Designing a minibinder against a nuclear transport factor 2 family protein

An exposed strand edge needs hydrogen-bond partners, nonpolar side chains need cover from water, and charged groups are costly to bury. A binder faces all three demands at this site on a nuclear transport factor 2 family protein from the Terrabacteria group. None of these binders has been made or assayed, so all structures and binding effects are predictions.

Target sequence: MSLIRGPYDANEEIGRRFLALVSEHDIDGLIAMISPTWTMHGGPPELPAGEAGIRQLFATFGRIKQQWTVADVIATVDKVAVRATNTVDQDSFLGIPSHGRQQVFTAMFIHHITGGLISQTWRNADDLGRLLQLGARIEPGRPYSSKEAAPTAKTV

Starting binder: MSESDRKQLRRIFQPVADAFGYNNVAVRPVPDPDDPDIIRLVIDDFDGDDETPEEYEARVEAEER

In silico complex, binder last:
């Protein structure tokens, strides 16, 4: 006997399926899950709404192989939050070459759901951790020193 | 590196620049001369009255040539 909890079970499945389709690079499947007004927060700036936004998001990935593993899903009547880990091979991240290095990073997603479709998505991910895994080192420049001393180390 | 990439880097590192007491933020990828597997992301301040982050980054990177 199957017990169905209505919108909670449906919204939980939406959360799981979104990341499954991202992992499969199934752009048409993702477009079918979103409203025409869908917007994304916490990713590339200025993505267009809806289908065009999904297509542009995937265009920014370039060559990629990724696998999302879902850890937690919490659904309400009109929202779903997903905690997940991504194992990813990508040619570059934010213009930083990967040189074949795989990254593993965590993220949280919150989707708003209207009429069974995702209308908005918030993404918070460990982007700093990804950069560090690619060999990035974060360091301060000198205050005003970049203007006076130029990065070539020329003497003033 | 695209302008979209640079916008995202500046956004990611804006809180770091704020913590340094910077008035502006630029992020410059600089190869490490001793290790090809390391890239230094140098977080610079600059005089925003004179140039945009895009202009600053282009100018300094051209000077490093």
């Amino acid at each position: 006997m199957s017990l169905i909890r209505g919108p909670y079970d449906a919204n939980e499945e939406i959360g799981r399926r979104f990341l499954a389709l991202v992992s499969e690079h199934d752009i048409d499947g993702l477009i079918a899950m979103i409203s025409p007004t869908w917007t994304m927060h916490g990713g590339p700036p200025e993505l267009p709404a809806g289908e065009a936004g999904i297509r542009q998001l995937f265009a920014t990935f370039g060559r990629i192989k990724q696998q999302w593993t879902v850890a937690d899903v919490i659904a309400t009547v009109d929202k779903v939050a997903v905690r997940a880990t991504n194992t990813v091979d990508q040619d570059s991240f934010l213009g930083i070459p990967s040189h074949g290095r795989q990254q593993v990073f965590t993220a949280m997603f919150i989707h708003h759901i209207t009429g069974g479709l995702i209308s908005q998505t918030w993404r918070n991910a460990d982007d700093l951790g990804r950069l560090l895994q690619l060999g990035a080192r974060i360091e301060p420049g000198r205050p005003y020193s970049s203007k006076e001393a130029a990065p070539t180390a020329k003497t003033v | 590196m695209s302008e979209s990439d640079r916008k995202q880097l500046r956004r990611i590192f804006q809180p770091v620049a704020d913590a340094f007491g910077y008035n502006n933020v630029a992020v410059r990828p600089v190869p490490d001369p001793d290790d090809p597997d390391i890239i230094r992301l140098v977080i610079d301040d600059f005089d925003g009255d004179d140039e945009t982050p895009e202009e600053y980054e282009a100018r300094v990177e051209a000077e490093e040539r």

The binder's second strand pairs its backbone, through I39, L41 and I43, with the target stretch from G135 to G141, while binder R40 forms a salt bridge with target E139. On the binder's first helix, D5, Q8 and L9 gather around target L94, and F13 rests against target L128, L131 and I138. Each design makes replacements in the reference, the best binder so far, which is initially this one.

With P29A/I38Y, computed binding goes down. The loop tyrosine lies against target R137 as isoleucine did, while alanine in the first strand gives up a faint touch on target I96. Binder D37 also loses its backbone hydrogen bond to target R101, so the larger ring may disturb its neighbors without adding a partner.

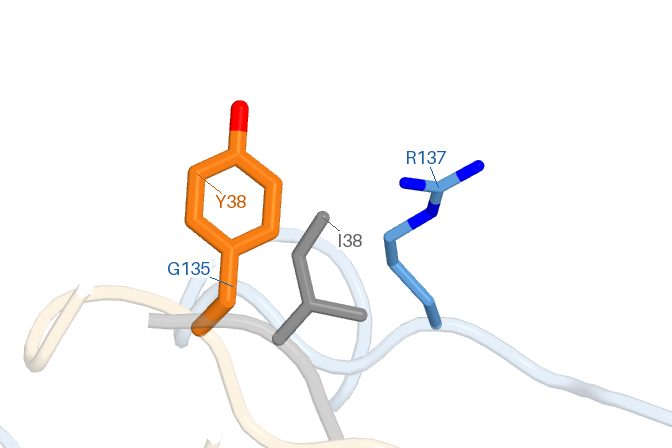
I38Y beside target G135 and R137, with the old side chain gray, the new one orange and target residues blue. Here and below, any dashes link polar atoms that lie close in one sampled model; only those that persist from model to model count as bonds in the text.

Q8V/R28F/R40K is predicted to be deleterious. Valine keeps target L94 but no longer reaches target P44 and P45. Lysine preserves the salt bridge to target E139, and binder position 28 stays off the interface. The cost cannot be assigned to any one replacement.

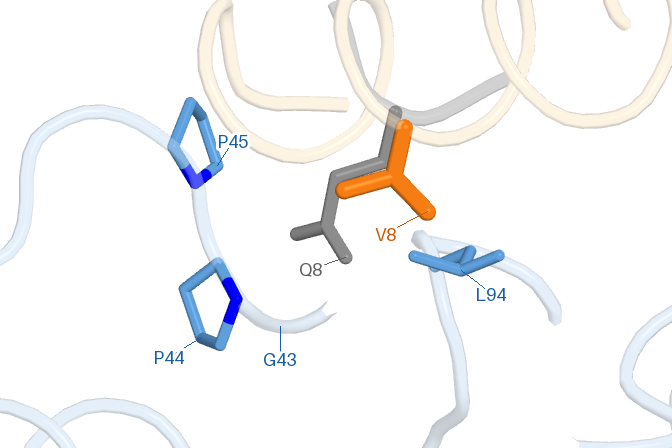
Q8V with target G43, P44, P45 and L94.

Q8Y/L41K/V42Y makes the modelled interaction much weaker. The binder sits differently, with Y8 hydrogen bonding to target R123 and D127 and Y42 only grazing target R137. Binder K41 loses both leucine's packing against target A136 and I138 and its strand pairing. A charge in this nonpolar spot plausibly costs more than the new hydrogen bonds repay.

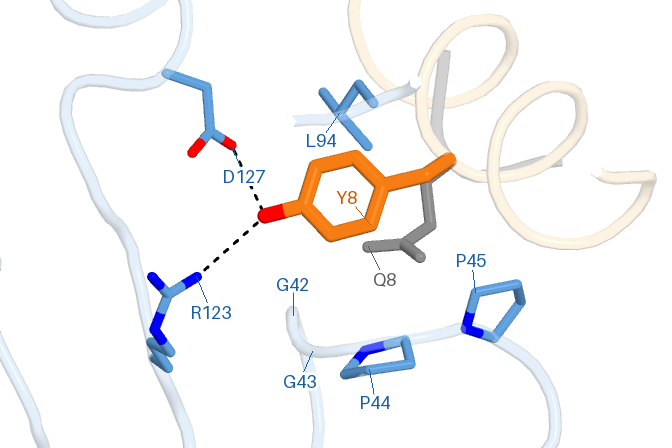
Q8Y among target P44, P45, L94, R123 and D127.

The design R11V/D37E/D47Q is less likely to bind, by the model. The longer glutamate reaches target H99 and forms a salt bridge with target R101. Valine drops a marginal contact with target G43, and binder loop position 47 has no steady partner either way. These contacts do not explain the decline.

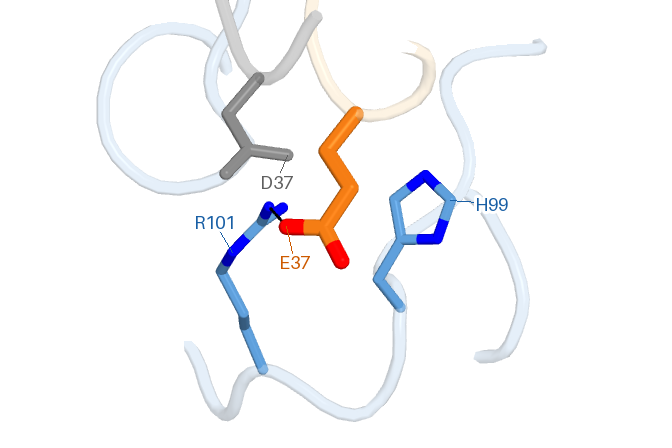
D37E near target H99 and R101.

R28N/I43N is computed to be strongly unfavorable. The binder can no longer be placed reliably, so its new contacts are unknown. In the reference, binder R28 has no lasting contact, whereas I43 covers target I138 and pairs with the backbone of target E139 and G141. Polar asparagine probably serves that strand position poorly.

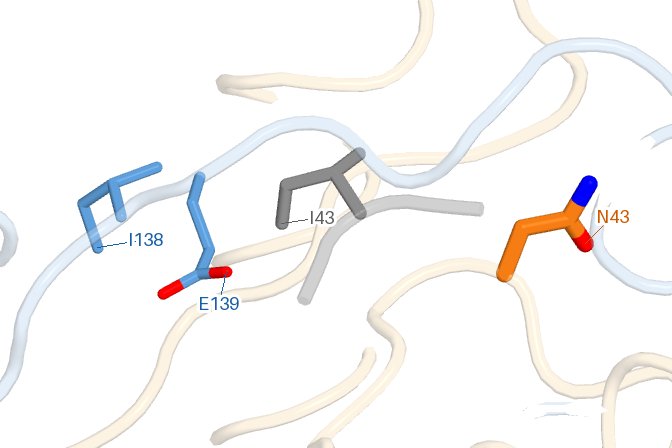
I43N laid onto the reference pose, with target I138 and E139.

For R11K/D45S/E64I, the modelled interaction gets weaker. Binder S45 gains a backbone hydrogen bond to target Y144, while K11 and I64 hold no steady contact. Elsewhere, binder F20, Y22 and D37 lose their links to target P140, G141 and R101 respectively, which may outweigh the gain in the loop.

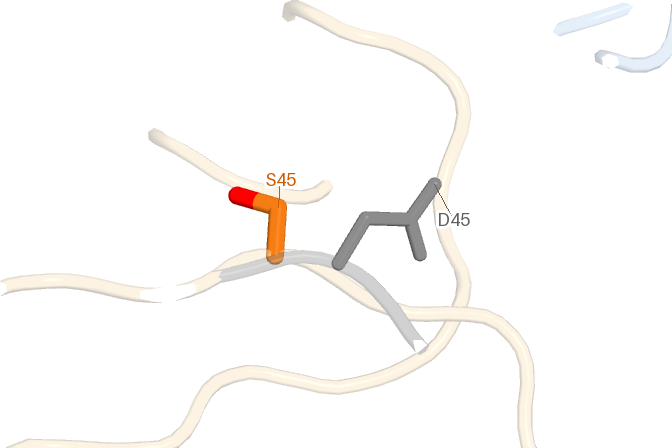
D45S, with no target residue close enough to draw.

With Q8M/P29F/I39T, computed binding goes up, and this design becomes the reference. Methionine retains target L94 but leaves the two prolines, as valine did. Phenylalanine covers target G95 and I96, where proline hardly reached, and threonine keeps the backbone bonds to target G135 and R137. Binder L41 also meets target I96, and binder R11 bonds to the backbone of target G42. Better nonpolar cover around target I96 is a plausible cause, although no replacement is tested alone.

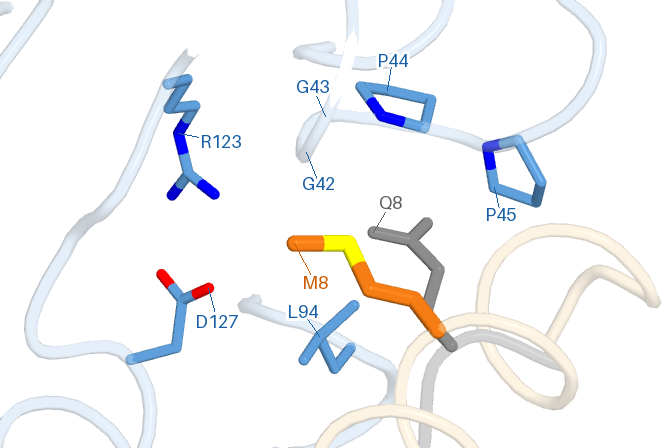
Q8M with target G43, P44, P45, L94 and D127.

R40Q/D45G, made on this new reference, sends computed binding sharply down. Glutamine trades the salt bridge with target E139 for a hydrogen bond to target R137. The binder shifts, with its G45 pairing with target E139 and G141 where aspartate had leaned on target Y144. Binder F13 and F20 lose target I138 and P140, suggesting that the lost charge or the more flexible loop lets the interface slip.

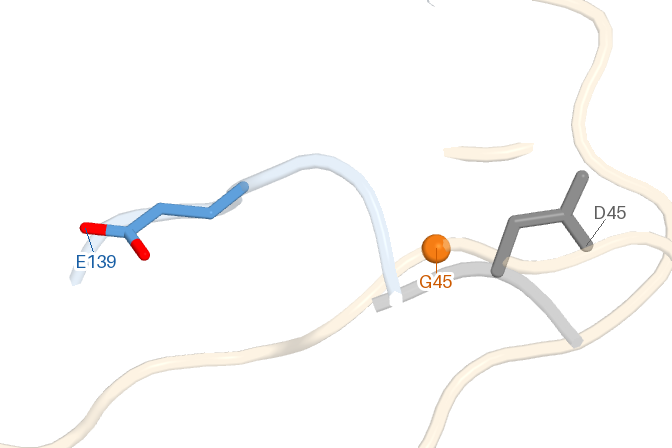
D45G near target E139, with the old binder laid onto the new pose.

I38Q/F46M is predicted to be highly deleterious. Glutamine hydrogen bonds to target R137 instead of packing against it, and methionine loses a light touch on target Y144. Binder D44 and D45 also let go of target R142 and Y144, so the loops at both ends of the binder strand may fit less well.

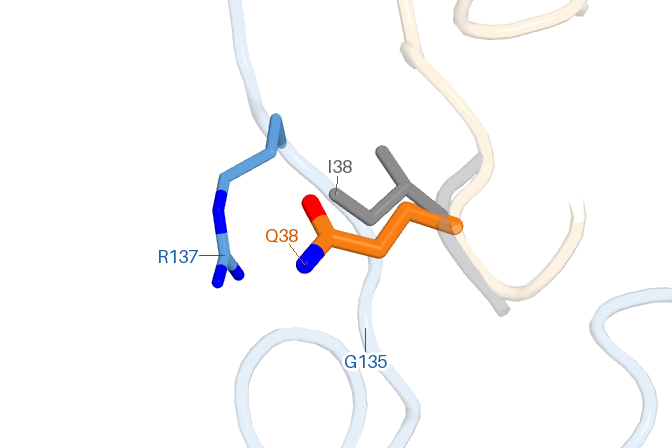
I38Q beside target G135 and R137.

F20W/D37R is computed to be favorable, and both replacements enter the reference. On the first helix, tryptophan spans target E139 and P140, where phenylalanine covered only the proline. Arginine turns a glancing loop contact into packing against target H99 and a backbone hydrogen bond to target R101. The added surface may outweigh repulsion between the two arginines.

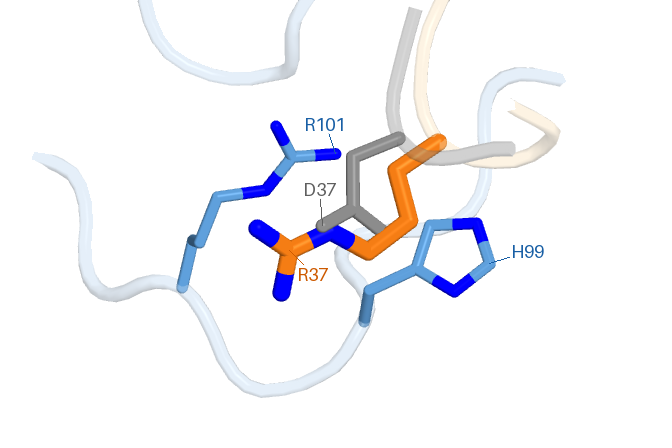
D37R near target H99 and R101.

F13L/P33E/T52F is predicted to be neutral. Leucine keeps target I138 but loses target L128 and L131, which binder I12 and L9 pick up. Neighbors on the helix thus seem to compensate for the smaller side chain. The two loop replacements stay clear of the target, and the reference is unchanged.

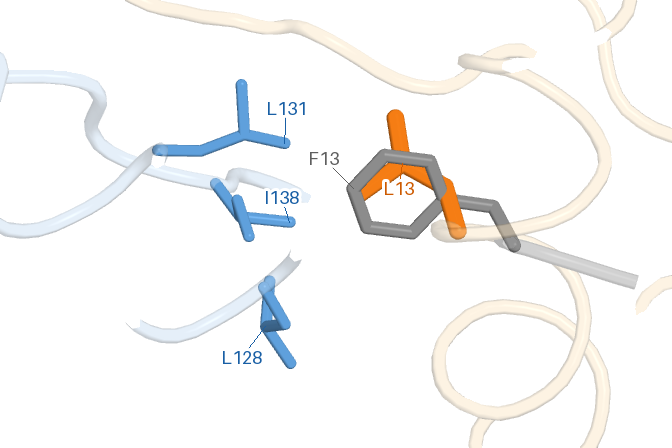
F13L with target L128, L131 and I138.

By the model, D5R/I38V/I43M is far less likely to bind. All three positions keep their partners, and arginine adds target G95. Binder L41 loses target I138, but that also happens in the preceding neutral design, so the contacts leave this large drop unexplained.

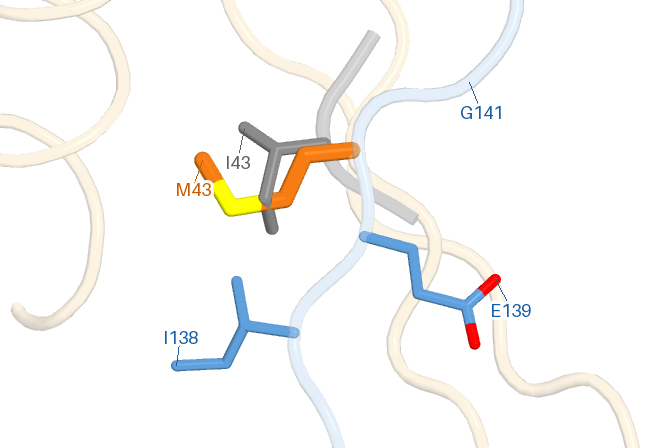
I43M alongside target I138, E139 and G141.

K7R/I12R/W20K weakens the modelled interaction greatly. Binder R12 forms a salt bridge with target D127, but R7 loses lysine's bridge to target E46, and K20 abandons the surface tryptophan covered. Binder R11 and F13 also lose target G42 and L128. One new ion pair apparently cannot replace the fit along this helix.

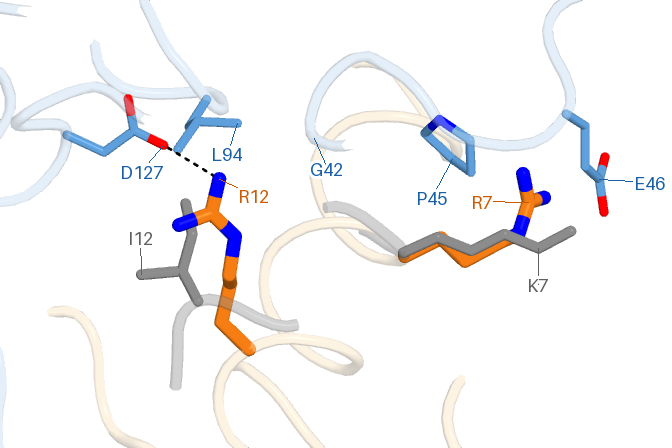
K7R and I12R with target G42, P45, E46, L94 and D127.

For S4N/R11I/R28P, computed binding falls steeply. Isoleucine cannot supply arginine's hydrogen bonds to the backbone of target G42 and G43, and asparagine only brushes target P45, against which serine packed. Proline makes no target contact, but it lacks a backbone NH and may disrupt the binder's first strand.

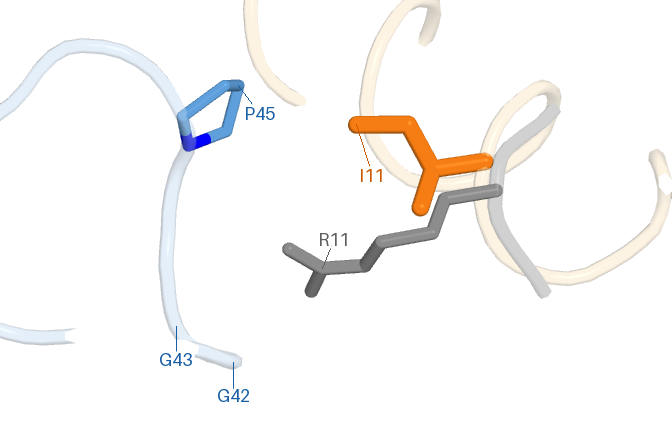
R11I near target G42, G43 and P45.

P53T/E57T is computed to be unfavorable. Both positions lie in the binder's second helix and have no steady target contact before or after. Binder I12 loses target D127, which hints at an indirect effect through the fold.

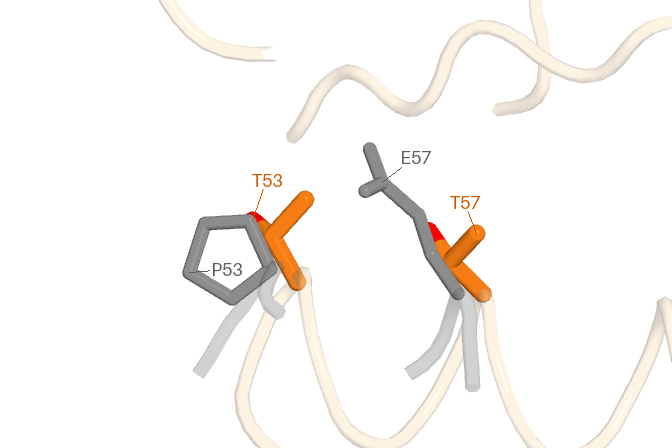
P53T and E57T, with no target residue close enough to draw.

S4A/D5E/F13L leaves computed binding about the same and is not carried forward. Alanine loosens contact with target P45, and glutamate stays on target L94. Leucine again holds only target I138 while binder I12 takes up target L128, supporting the idea that this patch can repack.

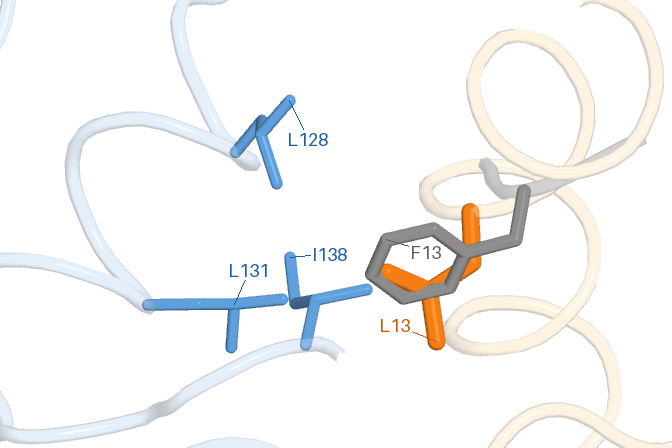
F13L beside target L128, L131 and I138.

D5S/Y22G/V42T is predicted to be severely deleterious. Serine keeps target L94, threonine remains marginal, and glycine removes a ring that only skimmed target P140 and G141. Elsewhere, binder M1 and F29 lose target G95, and binder R40 no longer packs against target E139. The direct changes are small, so the tyrosine or valine may help support the binder's own shape.

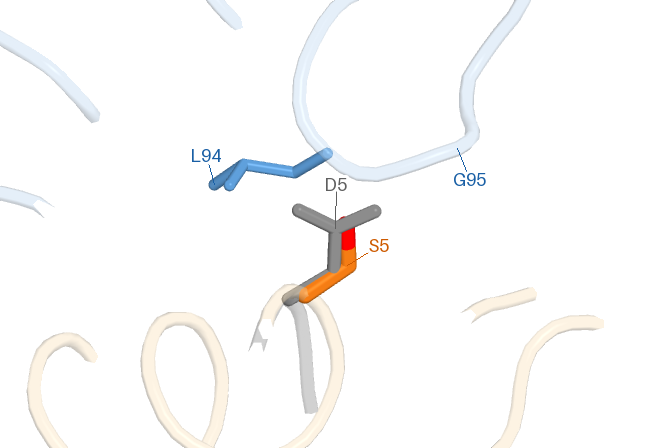
D5S with target L94 and G95.

The best design overall is Q8M/F20W/P29F/D37R/I39T, which has a confidently modelled interface and is predicted to bind better than the start.

Final binder: MSESDRKMLRRIFQPVADAWGYNNVAVRFVPDPDDPRITRLVIDDFDGDDETPEEYEARVEAEER

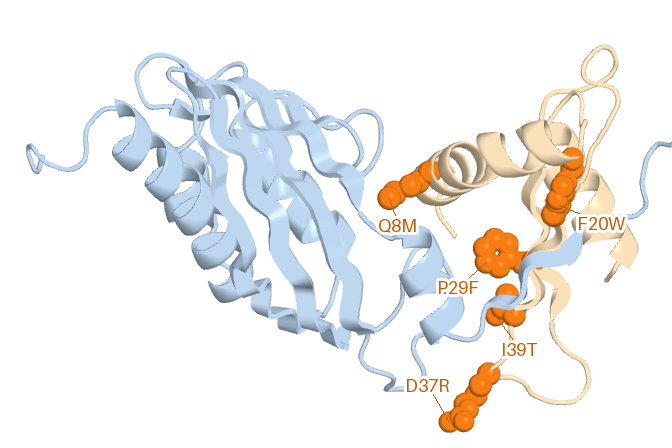
The whole final complex, with the target pale blue, the binder pale orange and side chains that differ from the start as orange spheres.

The predictions favor a binder strand that pairs with the target edge through positions 39, 41 and 43. Threonine suffices at 39, while the favored strand keeps nonpolar leucine at 41 and isoleucine at 43 over target I138. Beside these, it keeps I38 against target R137 and a positive side chain at 40 facing target E139.

On the binder's first helix, they favor methionine at 8 against target L94, nonpolar residues at 12 and 13, with phenylalanine or leucine serving at 13, and tryptophan at 20 over target P140. Binder K7 and R11 supply polar links to target E46 and the backbone of target G42 and G43. An aromatic ring at binder position 29 and arginine at 37 cover the target loop from G95 to R101.

Because replacements come in groups, each preference is an inference. With that caution, the predictions argue against polar side chains at binder positions 41 and 43, charges at 12 and 20, and glycine or proline where the fold may need support. They also discourage buying a new hydrogen bond or salt bridge at the expense of existing packing and strand pairing.